Student: The target is a cold-shock DNA-binding domain protein from Alphaproteobacteria.

Target sequence: MTIGTVKFFNTDKGYGFIAPENGGNDSFVHFSAVQQAGMATLSKDQRLSYEVETDRRGKQSAINLASA

Starting nanobody, numbered sequentially along the chain: EVQLVESGGGLVQPGGSLRLSCAASGFTISSDNGIGWVRRAPGKGEELVAYIVIEEGYTDYADSVKGRFTISADISKNTAYLQMNSLRVEDTAVYYCAKIRISIYFEIDHWGQGTLVTVSS

In silico complex, binder last:
Amino acid sequence: MTIGTVKFFNTDKGYGFIAPENGGNDSFVHFSAVQQAGMATLSKDQRLSYEVETDRRGKQSAINLASA
Amino acid sequence: EVQLVESGGGLVQPGGSLRLSCAASGFTISSDNGIGWVRRAPGKGEELVAYIVIEEGYTDYADSVKGRFTISADISKNTAYLQMNSLRVEDTAVYYCAKIRISIYFEIDHWGQGTLVTVSS
């Protein structure tokens, strides 16, 4: 479980990035994960808890979002 | 058709600098996609070292290159750049320009042919 804040979320394109509060790499977030959490959208500086998935090239994505 | 053509690779000593260029055609780099750089060293996997989403003004870097590499773009030339400073032997790799399609997943949907960077004393 990671705590972070939304850097931006582009509602027209359905994605954004979350910065972890304790440092480390940003996590990509797609609108599908926002919907699965029961949220309509995300806003800049919104605080979230989330889990991180890392792909084979080191890119991080956020899943299982919740308000923190 | 989408094409990405890298240039700027070469041989450089540790501590040196190189600037890579990626000329894009068949799409506009300022669109809703990202453009970035992946490197592959012989016998190693792939590492996404840097990317830019121009419309958002967003850049990100692998921890291994943070503070040393800078990604940028010139929209008028439809070209992305990777400025590589303070190069180390472990930066030796073929560097590929990559078009990033952002959907449910963060995906690379087109690659260039690569440009070799060799850091050796």

Tutor: None of these binders has been made or tested; structures and outcomes alike are predictions.

Student: The first design is Y58R+I102E. In the binder's CDR2, Y58 lies against target K7, F8 and F17 and hydrogen-bonds to D26. In CDR3, I102 touches target Y15 and F28. What happens?

Tutor: It scores far below the start, which remains the working design. No reliable binding arrangement emerges. Charges may suit this aromatic surface poorly, but the edits' effects cannot be separated here.

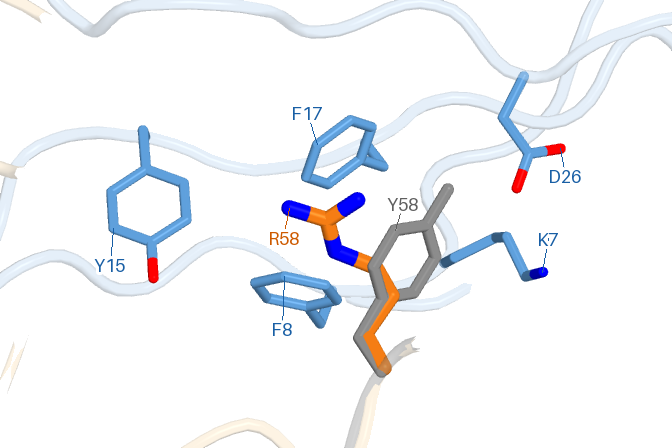
Y58R overlaid on the earlier pose near target K7, F8, Y15, F17 and D26, with the old side chain gray, the new orange and target residues blue. Here and below, any dashes link polar atoms that lie close in one sampled model; some don't hold up in repeat predictions, and the text doesn't count them.

Student: What about Y105G? That CDR3 tyrosine only grazes target F28.

Tutor: The modelled interface improves, making this the working design. G105 brushes target F28 and H30. Binder E56 gains packing and a hydrogen bond with target Y15, and binder K66 hydrogen-bonds to target N25, though I104 stops resting on target H30. Glycine's smallness or flexibility may let the binder settle better.

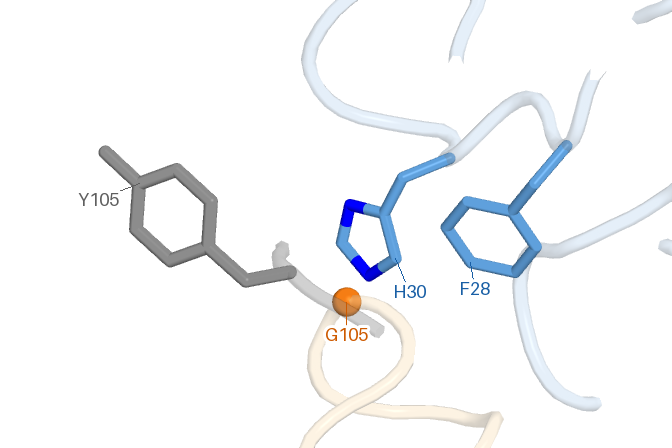
Y105G beside target F28 and H30.

Student: And S103F? This CDR3 serine touches target K13, and its backbone hydrogen-bonds to target H30.

Tutor: It is predicted to diminish binding, so serine stays. Phenylalanine keeps the backbone bond but meets target Y15 instead of K13, perhaps crowding a ring the binder already uses.

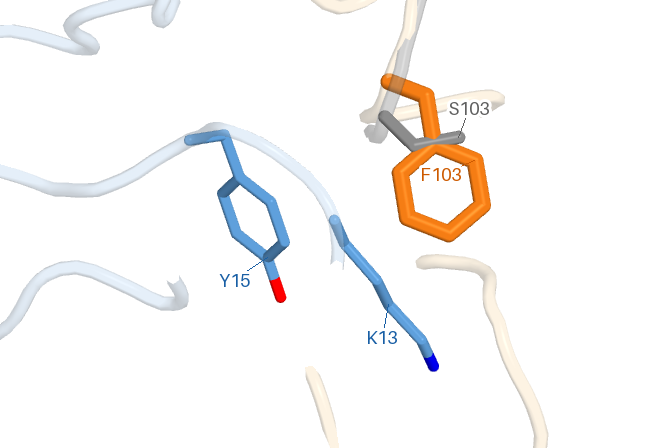
S103F with target K13 and Y15.

Student: In CDR2, E56 contacts target F8 and Y15 and hydrogen-bonds to N10 and Y15. How does E56G fare?

Tutor: It scores far below the working design and cannot be placed confidently on the target. Glutamate's reach and hydrogen bonds probably help anchor this loop.

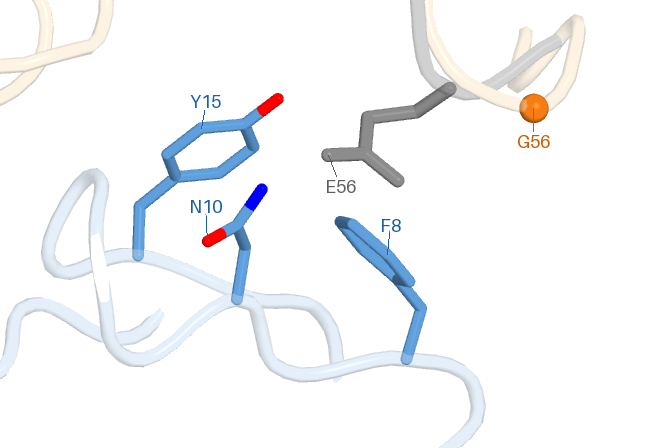
E56G with target F8, N10 and Y15.

Student: What does Y58A do, given the tyrosine's contacts with target K7, F8, F17 and D26?

Tutor: The modelled interface deteriorates. Alanine still touches F8 and F17 but loses K7 and the D26 hydrogen bond. Contacts also shift elsewhere, but the missing ring and hydroxyl are the likely cost.

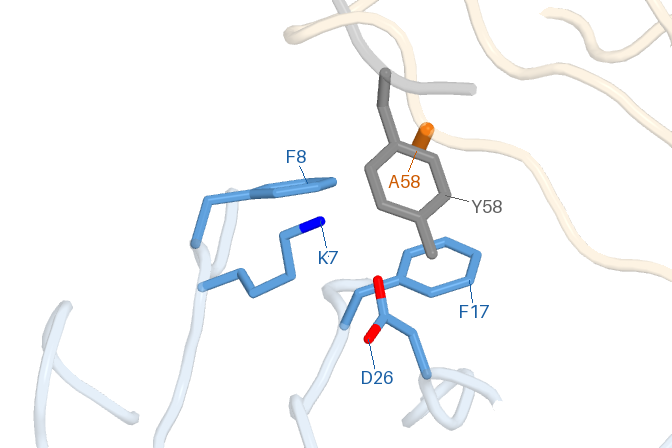
Y58A among target K7, F8, F17 and D26.

Student: Y58K+G105V changes that same tyrosine, plus the glycine skimming target F28 and H30. The result?

Tutor: The pair is predicted to diminish binding greatly, leaving no dependable pose. Lysine might repel target K7, and valine might constrain CDR3; either could be responsible.

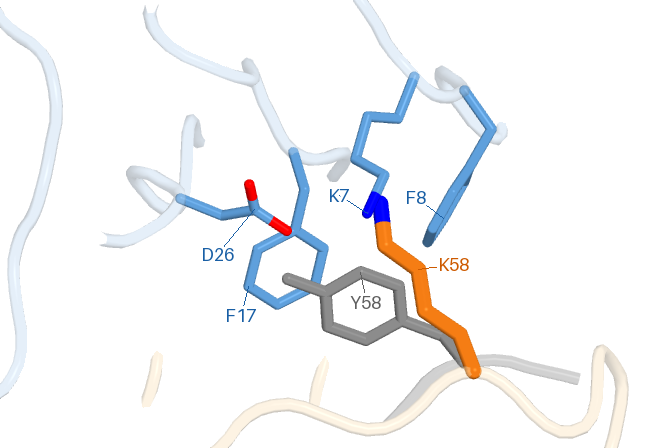
Y58K overlaid on the earlier pose, with target K7, F8, F17 and D26.

Student: In the working design, I102 rests against target Y15. What about I102L?

Tutor: This scores above the working design and replaces it. Leucine reaches target F28 as well as Y15. It is similarly hydrophobic but branches farther from the backbone, which may fit these rings better.

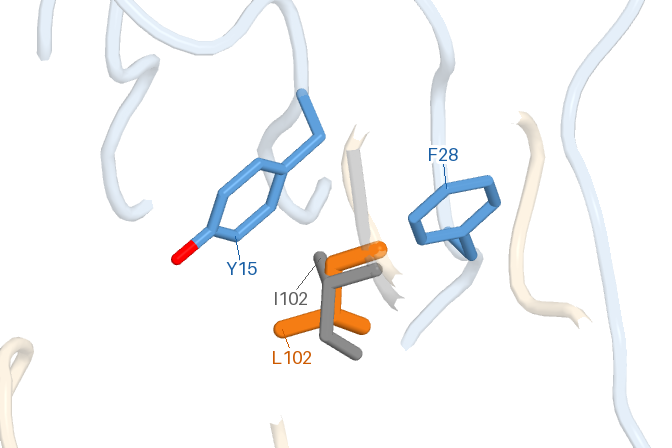
I102L with target Y15 and F28.

Student: CDR3's I108 lies against target R57. How does I108D do?

Tutor: It scores below the working design. Aspartate forms a salt bridge with R57, but the binder's framework residues V38 and E46 lose their contacts with that arginine, including E46's salt bridge. The new pairing seems to compete with an existing one.

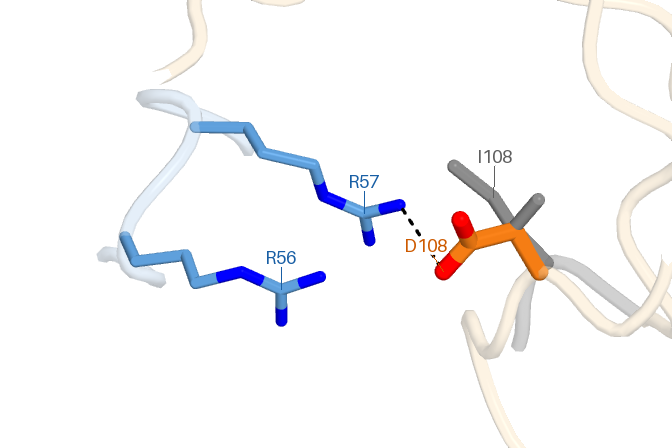
I108D near target R56 and R57.

Student: And G105T, where glycine lightly touches target F28 and H30?

Tutor: The modelled interface deteriorates sharply. Threonine hardly reaches F28, and binder E56 no longer rests on target Y15. The loop may need glycine's flexibility, though these small contact changes don't explain so large a drop.

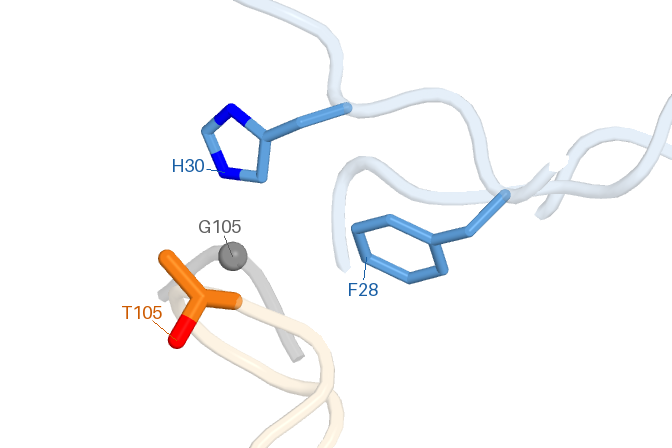
G105T beside target F28 and H30.

Student: CDR2's E55 forms a salt bridge with target K13. What follows from E55S?

Tutor: Predicted binding is about unchanged, and the working design keeps E55. Serine loses the bridge and merely grazes target Y15, suggesting that this charge pair contributes little.

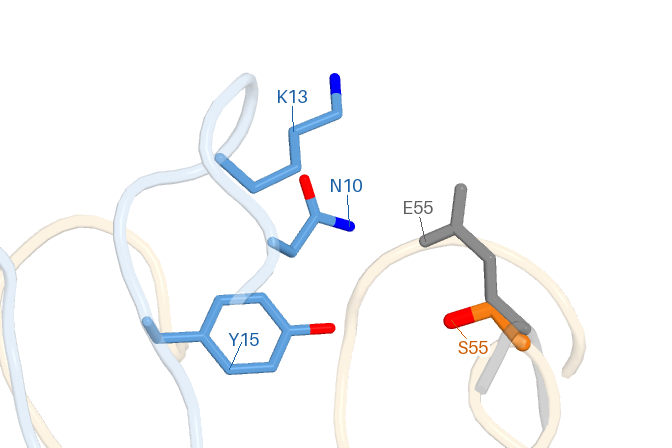
E55S with target N10, K13 and Y15.

Student: Binder S103 now has just its backbone bond to target H30. What about S103T?

Tutor: It scores about level with the working design, so serine remains. Threonine keeps the bond and adds contact with target K13. A small side chain apparently fits here more easily than phenylalanine.

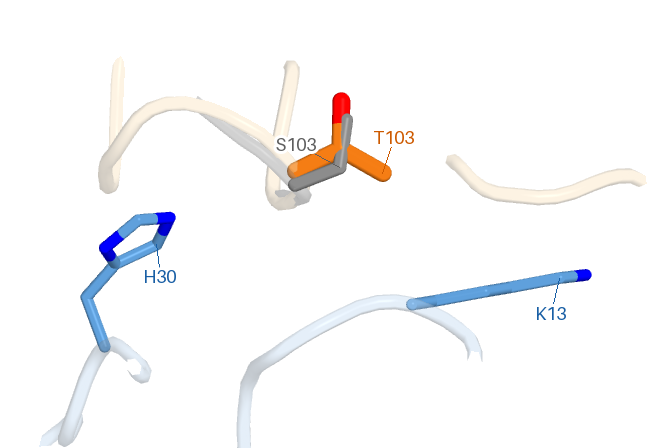
S103T with target K13 and H30.

Student: How about G105N+F106W? In CDR3, G105 brushes target F28 and H30, while F106 sits against target F28 and K59.

Tutor: Together they are predicted to diminish binding. N105 makes no lasting contact. W106 keeps its partners and adds target F17, a backbone hydrogen bond to K59 and a hydrogen bond to S61. Binder E56 and D60 gain contacts too, but Y51 loses target K59 and V38 loses target R57. Those losses, or giving up glycine, may outweigh the gains.

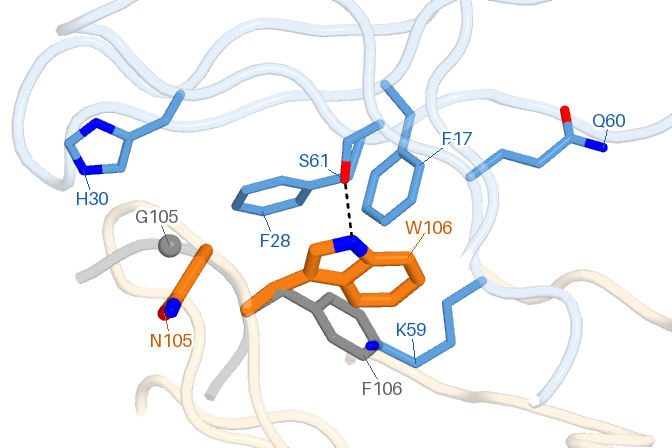
G105N+F106W with target F17, F28, H30, K59, Q60 and S61.

Student: What does F106Y do at that same spot against target F28 and K59?

Tutor: It scores far below the working design. Tyrosine touches the same residues, so the contacts offer no explanation. Burying a hydroxyl without a partner is one possibility.

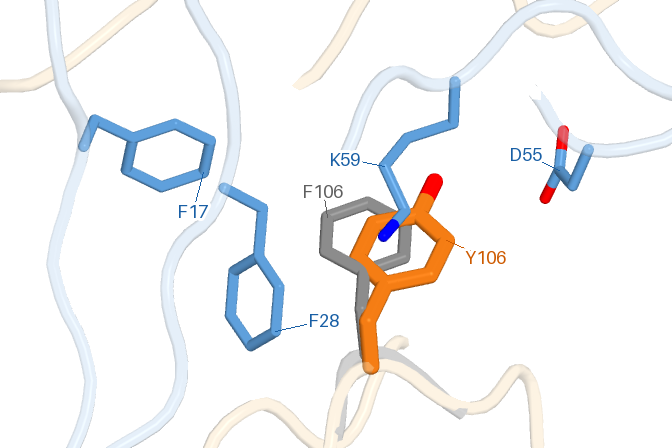
F106Y with target F17, F28, D55 and K59.

Student: And Y58R alone? The tyrosine currently touches target K7, F8, F17 and D26, hydrogen-bonding to D26.

Tutor: The modelled interface deteriorates severely. Arginine keeps F17 and forms a salt bridge with D26, but loses F8 and puts positive charge near K7. That repulsion may explain why it costs more than alanine.

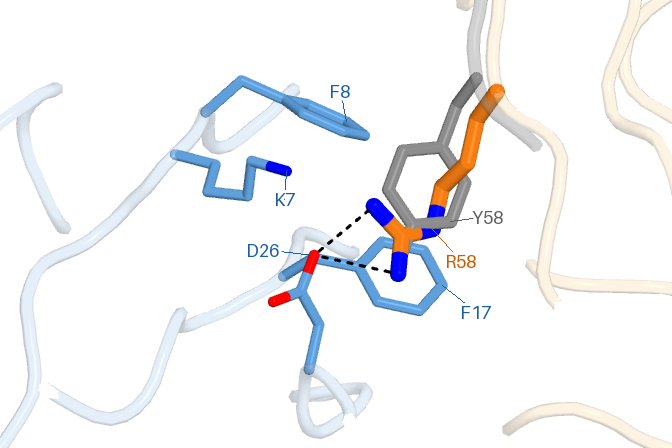
Y58R among target K7, F8, F17 and D26.

Student: In CDR3, R101 has no consistent target contact, and I104 only skims target H30. What about R101S+I104D?

Tutor: The pair is predicted to boost binding and joins the working design. S101 still lacks a steady partner and D104 still just skims H30, so contacts don't account for it. A more negative loop may suit the site's lysines and arginines, but neither edit can be credited alone.

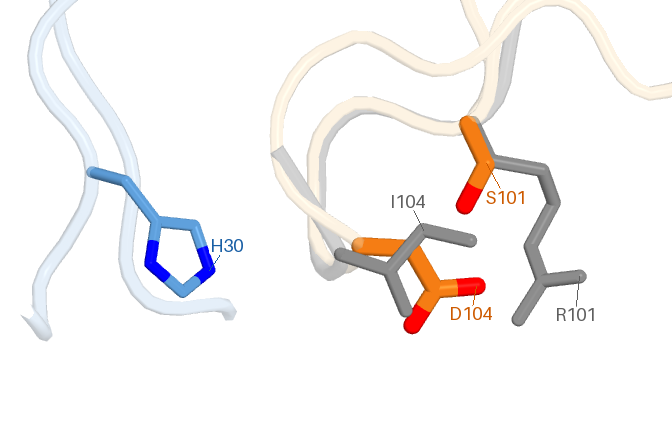
R101S+I104D with target H30.

Student: How does E56V+G105H fare? E56 touches target F8 and Y15 and hydrogen-bonds to N10; G105 grazes target F28, H30 and K59.

Tutor: It scores far below the working design. Valine retains only F8. Histidine hydrogen-bonds to target H30 and S32, and binder F106 gains a backbone bond to target R57, but binder V38 and W111 lose their packing on R57, and E46 its salt bridge there. Both edits could contribute, since other single edits at each position also cost predicted binding.

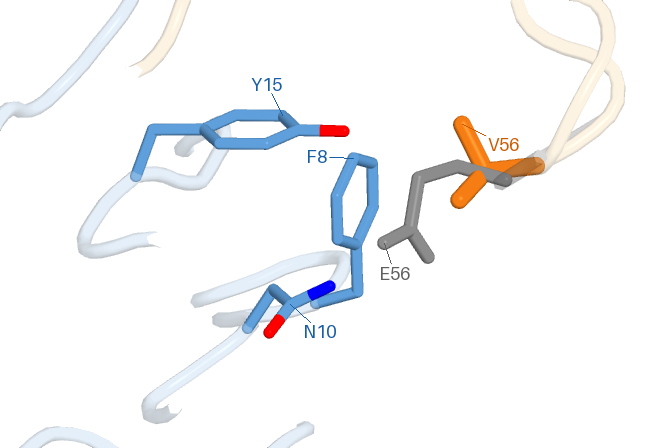
E56V with target F8, N10 and Y15.

Student: Which design is best overall?

Tutor: The one carrying R101S+I102L+I104D+Y105G, which scores far above the start and has a confidently modelled interface.

Its sequence: EVQLVESGGGLVQPGGSLRLSCAASGFTISSDNGIGWVRRAPGKGEELVAYIVIEEGYTDYADSVKGRFTISADISKNTAYLQMNSLRVEDTAVYYCAKISLSDGFEIDHWGQGTLVTVSS

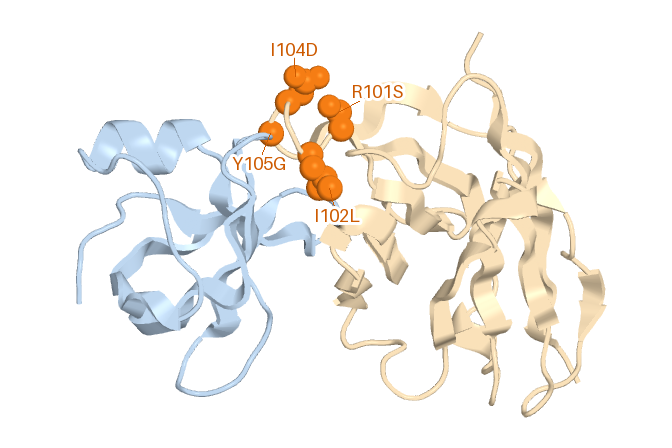
The whole final complex, with the target pale blue, the binder pale orange and side chains differing from the start as orange spheres.

Student: So what does this target want from a binder?

Tutor: The predictions favor closely fitted packing over its aromatic residues, supported by hydrogen bonds. In CDR2, that means tyrosine at 58 for target F8, F17 and D26, and glutamate at 56 for target N10 and Y15. In CDR3, they favor leucine at 102 against target Y15 and F28, phenylalanine at 106 against F28 and K59, a small residue at 103, glycine at 105, and S101 with D104 as a pair. Target R57 is held by hydrophobic I108 alongside the binder's framework residues V38, E46, L48 and W111.

They disfavor positive charge at binder position 58, removing the side chain at 56, a bulky ring at 103, replacing G105, adding a hydroxyl to F106, and aspartate at 108. A new salt bridge or hydrogen bond needs weighing against the contacts it displaces.